# Interface mutations in a nanobody designed against a Brevundimonas DUF5076 protein

The starting design is a nanobody (VHH) that sits across a helical face and a loop of a DUF5076 domain-containing protein from Brevundimonas.

Target sequence: MDAAALEQRSLPVPEGLDAPEEQVIELARVWWNGTGPIMNLRPALAEPGNMGVVLAEMAWLYSHAYAEHHGLDRAVAFKAICDSWDKSHAQVAQAAEAETAK

Starting nanobody: QVQLQESGGGLVQAGGSLRLSCAASGNIDIILIMGWYRQAPGKEREFVASIGLLGLTNYADSVKGRFTISRDNAKNTVYLQMNSLKPEDTAVYYCAVHVYYFDGNPRVKYYWGQGTQVTVSS

The two are predicted to dock like this:
Amino acid sequence: MDAAALEQRSLPVPEGLDAPEEQVIELARVWWNGTGPIMNLRPALAEPGNMGVVLAEMAWLYSHAYAEHHGLDRAVAFKAICDSWDKSHAQVAQAAEAETAK
Amino acid sequence: QVQLQESGGGLVQAGGSLRLSCAASGNIDIILIMGWYRQAPGKEREFVASIGLLGLTNYADSVKGRFTISRDNAKNTVYLQMNSLKPEDTAVYYCAVHVYYFDGNPRVKYYWGQGTQVTVSS
């Protein structure tokens, strides 16, 4: 797929990025390629905890998007997102401990 | 379709305090960022402070330690507590918000208030 076709599938730049140009930074670009997520990440925030807040806001906003576009109850969608988050992080932690124990 | 109502401005002596408020109303799905900007006569508008949906704050260096931003999501209202005011804080203070809309293609719209005058006398 060429760049023009990919551009048409990308989300628009948000309006009102009202900050000096050098301070407006794209933090992540995430695509779904039919089999899994593909992403470019930029860890531009100095404190990782601040990135954690950004990710939490994204989860909250997705719960509203699922309610609007899929007709789900917002709170049910949010719980499903958070439950999968917790489960996935538990799996990562178990894998990391298994590697260390070797 | 979003209206921003600023309040709390006025005249105050140097070293004093003021609390600005800005209430957003109208067609609002979710407010992502609420912020304060200011413009003194003959100068460009400058950033003062901002606060995100879950409380991530940012401050201009010139106001750190003196100003505190907060928000009440139930009231769609942002506050700016301004302490230890200086004559150089004199400006029109503008509220601005980023609103996320989920209808159609999700999009962000940006809205400005009309401003409130803050005057700090020496």

On the helical face, Ile30 and Leu32 of CDR1 meet target Leu61, the CDR2 leucines 53, 54 and 56 lie along the target from Asn50 to Trp60, and Phe102 of CDR3 rests on target His64, Ala65 and Glu68. CDR3 also reaches the target loop between Pro14 and Asp18.

All structures and effects on binding are computed predictions, not measurements. Each mutant is made from and compared with the template, the best design so far.

## CDR2 and CDR3 contacts

Leu54Val+Tyr110Leu comes out behind in the prediction. In the template, Leu54 contacts target Ala56 and Glu57, and Tyr110 lies against target Gly16 and Asp18. The smaller replacements may cover these surfaces poorly, but the mutant cannot be placed reliably enough to tell.

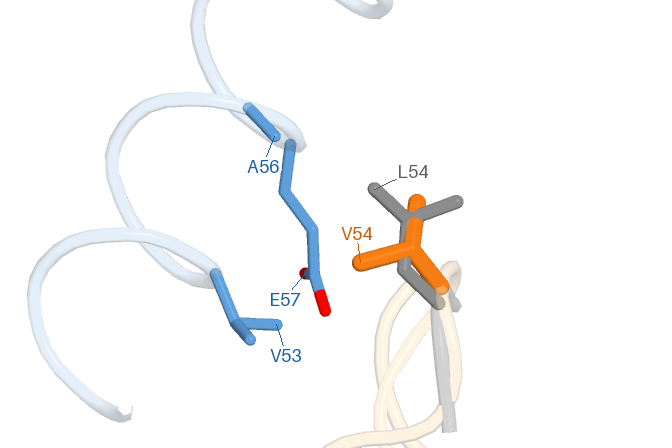
Leu54Val, with the old side chain in gray, the new one in orange, and target Val53, Ala56 and Glu57 in blue. These views use one predicted model apiece and draw its polar contacts as dashes; only those that persist from model to model count as bonds in the text.

With Leu56Phe+Phe102Trp, computed binding goes down. Both mutations add bulk at occupied sites, the first by target Asn50 and Val53, the second by target His64, Ala65 and Glu68. Crowding is plausible, although the mutant's pose is uncertain.

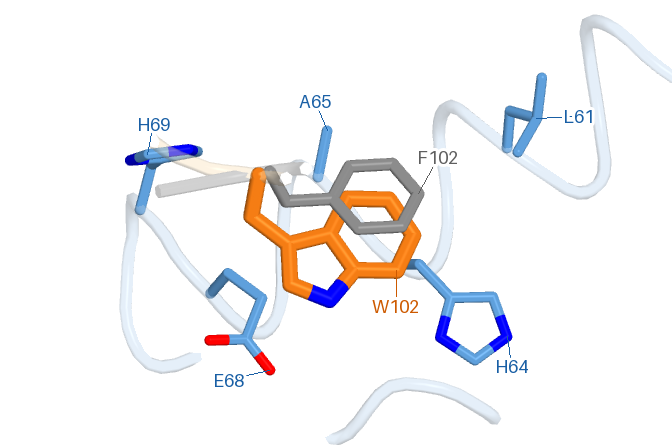
Phe102Trp beside target Leu61, His64, Ala65, Glu68 and His69.

Gly52Ser+Tyr110Arg is predicted to be beneficial and becomes the template. Gly52 only grazes target Glu57, whereas serine hydrogen-bonds to it. Arg110 stays against target Gly16 and adds a salt bridge to target Glu22, its positive charge complementing this acidic stretch. Framework Tyr37 and Arg45 also engage target Glu21, while binder Lys109 loses its packing against target Glu15.

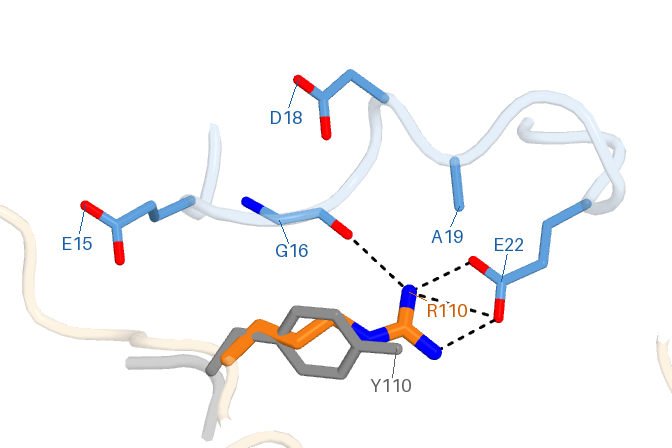
Tyr110Arg with target Glu15, Gly16, Asp18 and Glu22.

His98Asn+Tyr100Met strengthens the modelled interaction and is carried forward. Position 98 trades packing on target Gly16 for a hydrogen bond to the backbone of target Glu15. Tyr100 has no stable partner, but the flexible, nonpolar methionine reaches target Leu61. Elsewhere, binder Tyr37 shifts from target Glu21 and Glu22 to Asp18, and binder Phe47 and Asn58 pick up target Pro20 and Gln23, respectively.

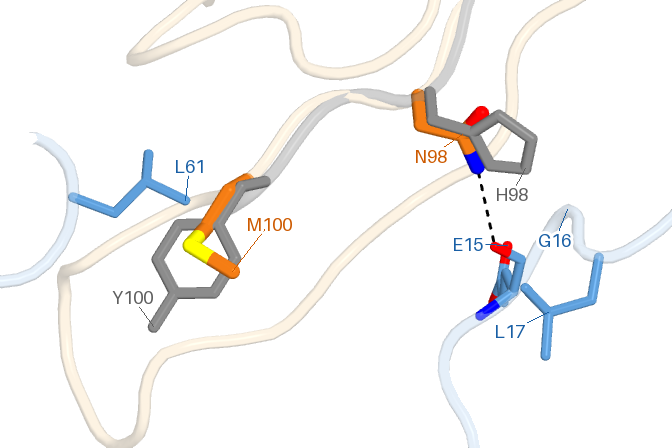
His98Asn+Tyr100Met with target Glu15, Gly16, Leu17 and Leu61.

## Around target Leu61

Leu32Tyr+Ser52Asn falls far behind in the prediction. Leu32 normally touches target Leu61, and Ser52 bonds to target Glu57. The larger replacements may not fit, but no dependable pose is available to confirm this.

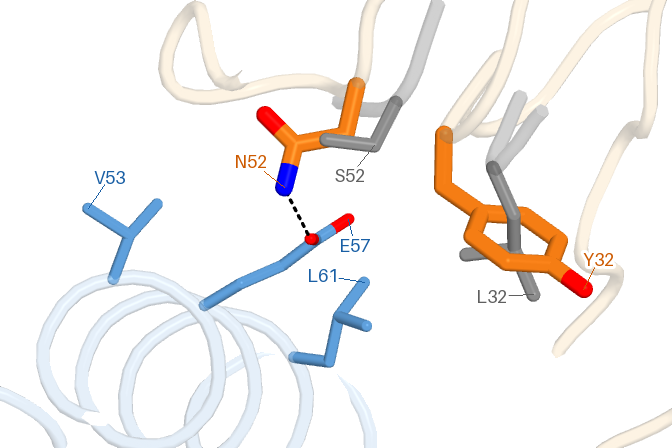
Leu32Tyr+Ser52Asn near target Val53, Glu57 and Leu61.

For Leu32Phe+Met100Ile, computed binding drops sharply. Both template residues pack against target Leu61, whereas Phe32 finds no lasting contact and Ile100 only brushes it. Binder Asn58 also loses its bond to target Gln23. Since both replacements are hydrophobic, shape and reach appear to matter here.

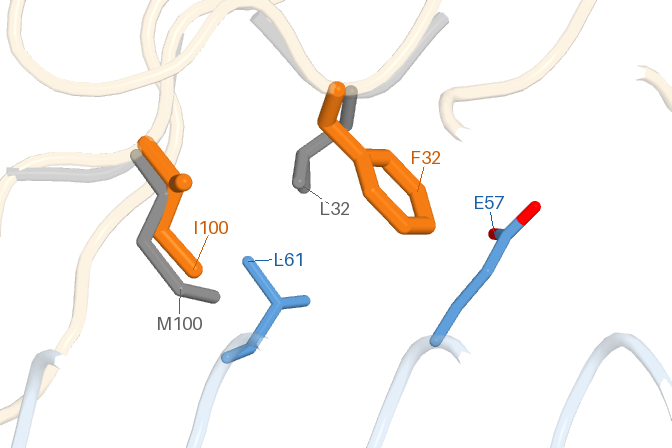
Leu32Phe+Met100Ile with target Glu57 and Leu61.

Ile30Val+Met100Tyr is predicted to be strongly deleterious. The shorter Val30 keeps target Leu61 but lets go of target His64, and the restored Tyr100 again lacks a steady partner. Polar links from CDR3 to target Glu15 and His69 also disappear, so the cost may extend beyond the mutated sites.

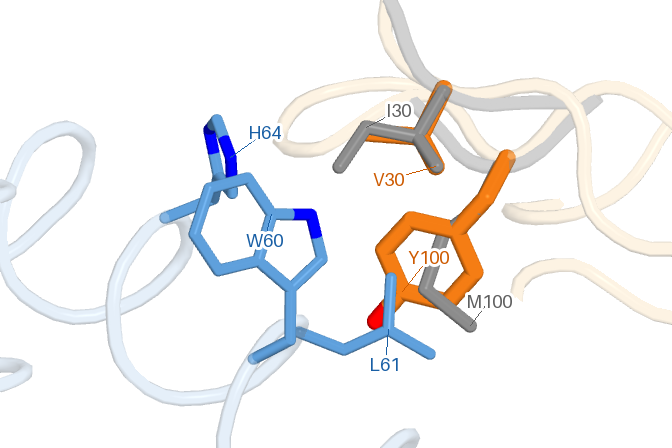
Ile30Val+Met100Tyr beside target Trp60, Leu61 and His64.

## The acidic loop and target Glu57

The modelled interaction gets weaker with Asn105Arg+Arg110Gln. Position 105 hardly reaches target His69 with either side chain. In the current template, Arg110 forms a salt bridge with target Asp18 and a backbone hydrogen bond to target Glu15. Glutamine reduces the first to a neutral hydrogen bond and drops the second, and binder Lys109 loses its salt bridge to target Glu15. Reduced charge pairing is a likely cause.

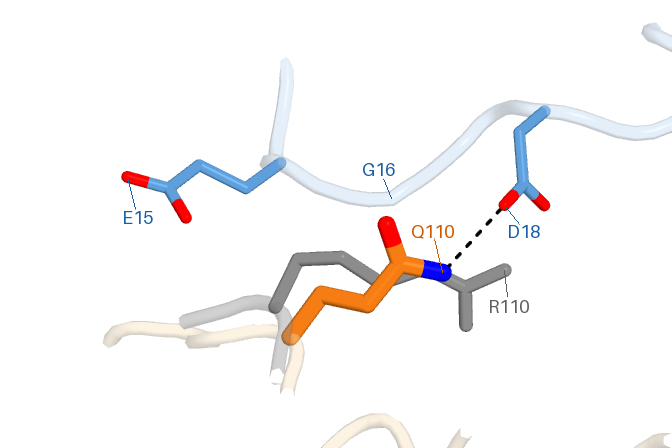
Arg110Gln with target Glu15, Gly16 and Asp18.

Leu54Ile+Gly104Lys lowers computed binding by a large margin. Lys104 retains glycine's backbone hydrogen bond to target His69. Ile54, however, moves from target Ala56 and Glu57 to Val53, and the hydrogen bonds from binder positions 52 and 54 to target Glu57 are lost. Branching next to the backbone may unsettle CDR2, which would also fit the earlier valine mutant.

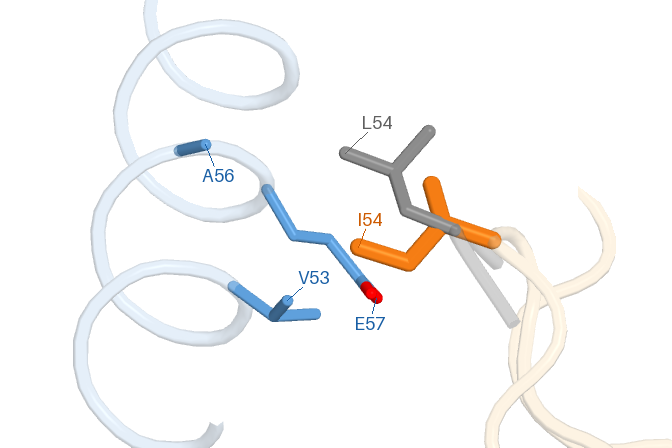
Leu54Ile beside target Val53, Ala56 and Glu57.

## The edges of the interface

Ile30Glu+Asn58Leu comes out ahead in the prediction and is adopted as the template. Glu30 preserves isoleucine's packing on target Leu61 and His64, while its carboxylate adds a hydrogen bond to that histidine and a salt bridge to target Arg74. Leu58 exchanges a hydrogen bond to target Gln23 for packing. The new charge pair is an attractive explanation, but either mutation could contribute.

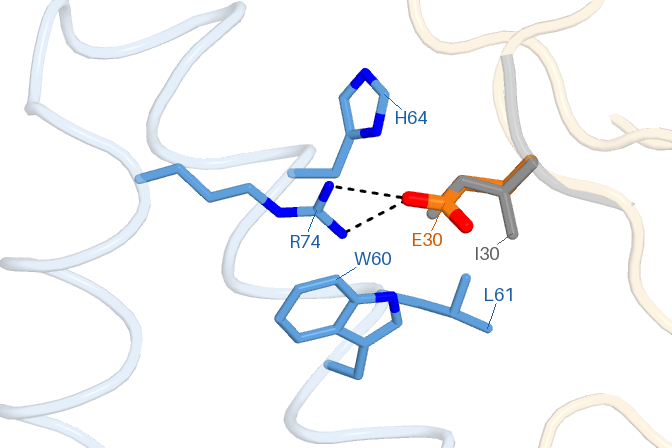
Ile30Glu with target Trp60, Leu61, His64 and Arg74.

Leu32Ala+Val108Thr is predicted to be deleterious. Threonine sits on target Pro14 as valine does, but alanine no longer reaches target Leu61, and the bridge between binder Glu30 and target Arg74 is lost. Together with the aromatic variants, this suggests that position 32 suits a medium-sized aliphatic side chain.

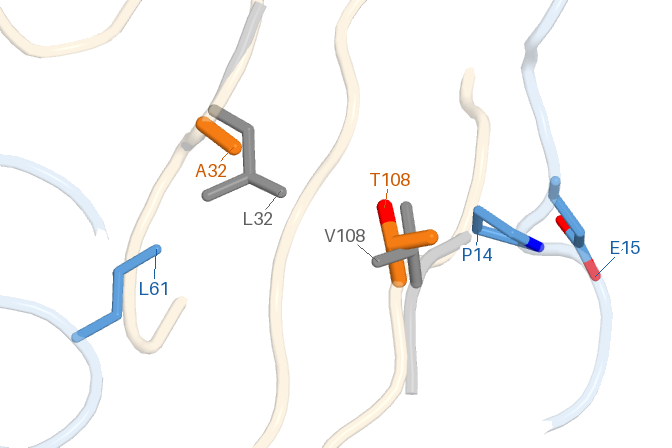
Leu32Ala+Val108Thr with target Pro14, Glu15 and Leu61.

## Along the helical face

With Leu56Tyr+Phe102Tyr, the modelled interaction gets much weaker. Template Leu56 covers target Asn50 and Val53, and Phe102 nestles among target Leu61, His64, Ala65 and Glu68. Hydroxyl groups may be hard to accommodate at these sites, though the mutant has no trustworthy pose to show it.

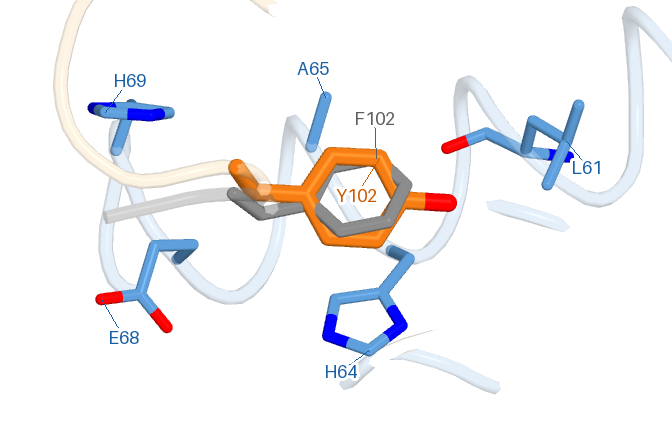
Phe102Tyr laid onto the template's pose, with target Leu61, His64, Ala65, Glu68 and His69.

Glu30Val+Asn98His sends computed binding steeply down. Valine maintains the packing on target Leu61 and His64 but cannot supply glutamate's hydrogen bond or salt bridge. His98 switches from target Glu15 back to Gly16, while binder Val108 loses target Pro14 and binder Lys109 loses its salt bridge. Both regions may share the cost.

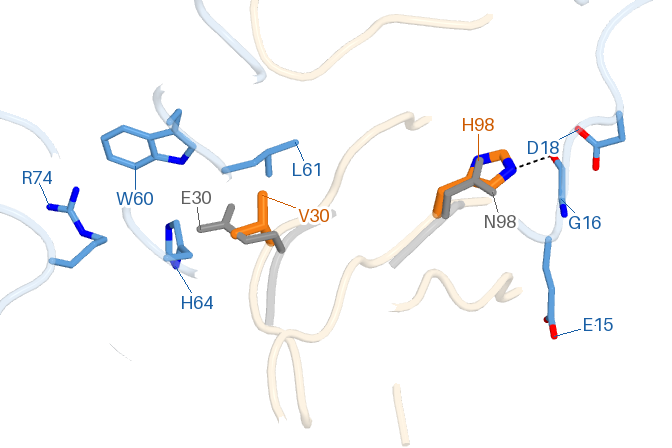
Glu30Val+Asn98His with target Glu15, Gly16, Leu61, His64 and Arg74.

Leu56Phe+Met100Gln ends up far behind in the prediction. Phe56 adds target Val54 to leucine's contacts, yet binder Ser52 and Leu54 lose their hydrogen bonds to target Glu57, perhaps because the ring displaces CDR2. Glutamine is similar to methionine in length but polar, and it does not hold on to target Leu61.

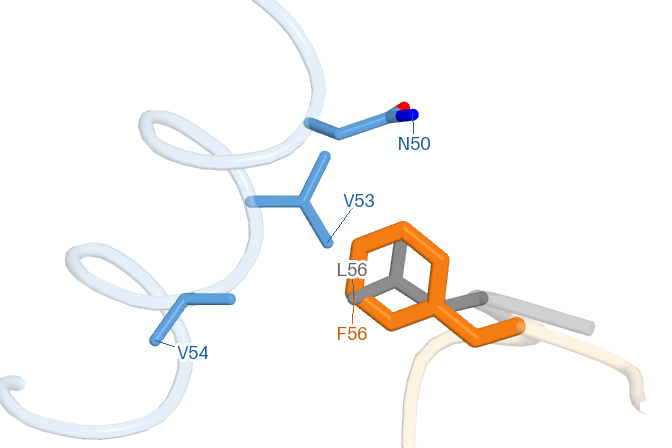
Leu56Phe beside target Asn50, Val53 and Val54.

## Around target Asp18

Asn98Tyr+Arg110His is predicted to be highly deleterious. Both new residues hydrogen-bond to target Asp18, but arginine's salt bridge and the bonds from these positions to target Glu15 are gone. Framework Tyr37 and Phe47 also release target Asp18 and Pro20, suggesting that the rings disturb how the loop is held.

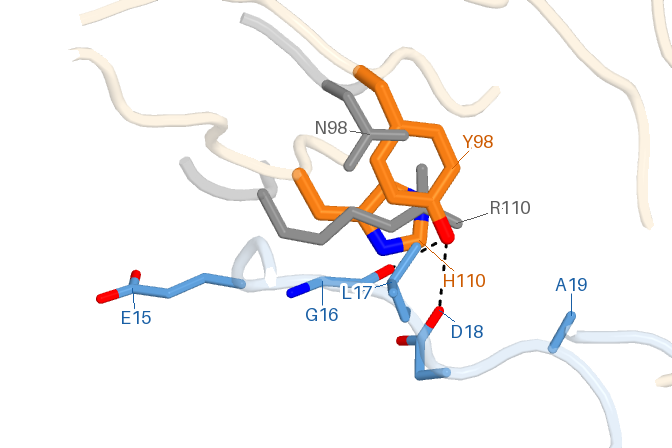
Asn98Tyr+Arg110His with the target loop from Glu15 to Ala19.

Computed binding falls greatly with Leu53Tyr+Arg110Leu. Tyrosine enlarges a side chain that lies against target Glu57 and Leu61, and leucine removes the charge paired with target Asp18. The mutant's placement is unreliable, so its contacts cannot settle the cause.

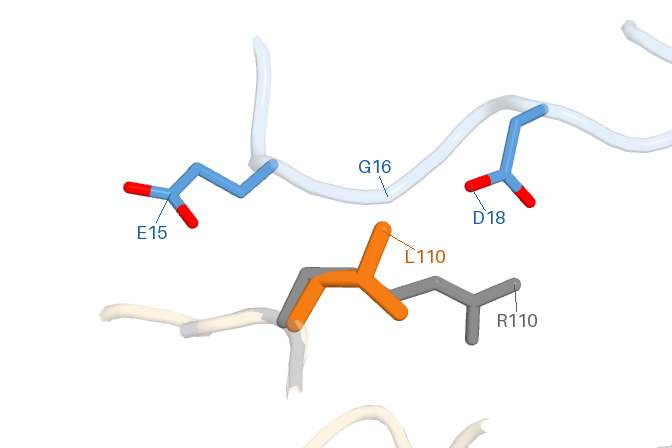
Arg110Leu laid onto the template's pose, with target Glu15, Gly16 and Asp18.

## The whole interface

The best design is Ile30Glu+Gly52Ser+Asn58Leu+His98Asn+Tyr100Met+Tyr110Arg. It comes out far ahead of the start in the prediction, and its interface is modelled with confidence.

Final nanobody: QVQLQESGGGLVQAGGSLRLSCAASGNIDEILIMGWYRQAPGKEREFVASISLLGLTLYADSVKGRFTISRDNAKNTVYLQMNSLKPEDTAVYYCAVNVMYFDGNPRVKRYWGQGTQVTVSS

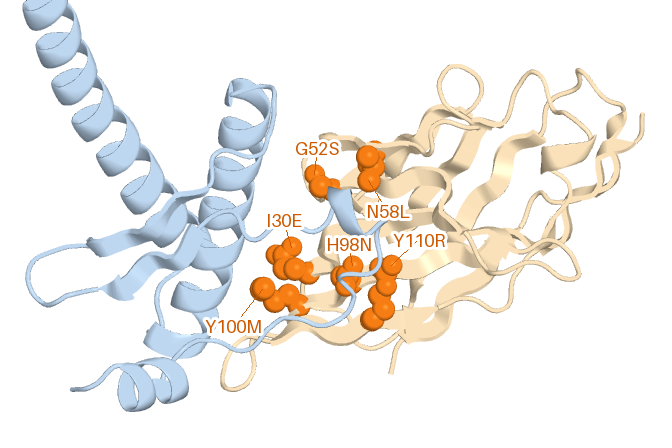
The final complex, with the target in pale blue, the nanobody in pale orange and the side chains that differ from the start as orange spheres.

Because the mutations come in pairs, preferences at single positions are inferences. On the helical face, the predictions favor a nonpolar cluster of binder Leu32, Leu53, Met100 and Phe102 around target Leu61, bordered by a glutamate at 30 that reaches target His64 and Arg74. In CDR2 they favor a small hydrogen-bond donor at 52 for target Glu57, with leucines at 54 and 56. At the acidic loop they favor a compact amide at binder position 98 and positive charges at 109 and 110, supported by framework Tyr37 and Phe47.

In the binder, the predictions argue against aromatic rings at 32, 53, 56, 98 and 100, and against alanine at 32, branching near the backbone at 54, or replacing Glu30, Met100, Phe102 or Arg110. They favor designs that add contacts while preserving the hold on target Asp18, Glu57 and Leu61.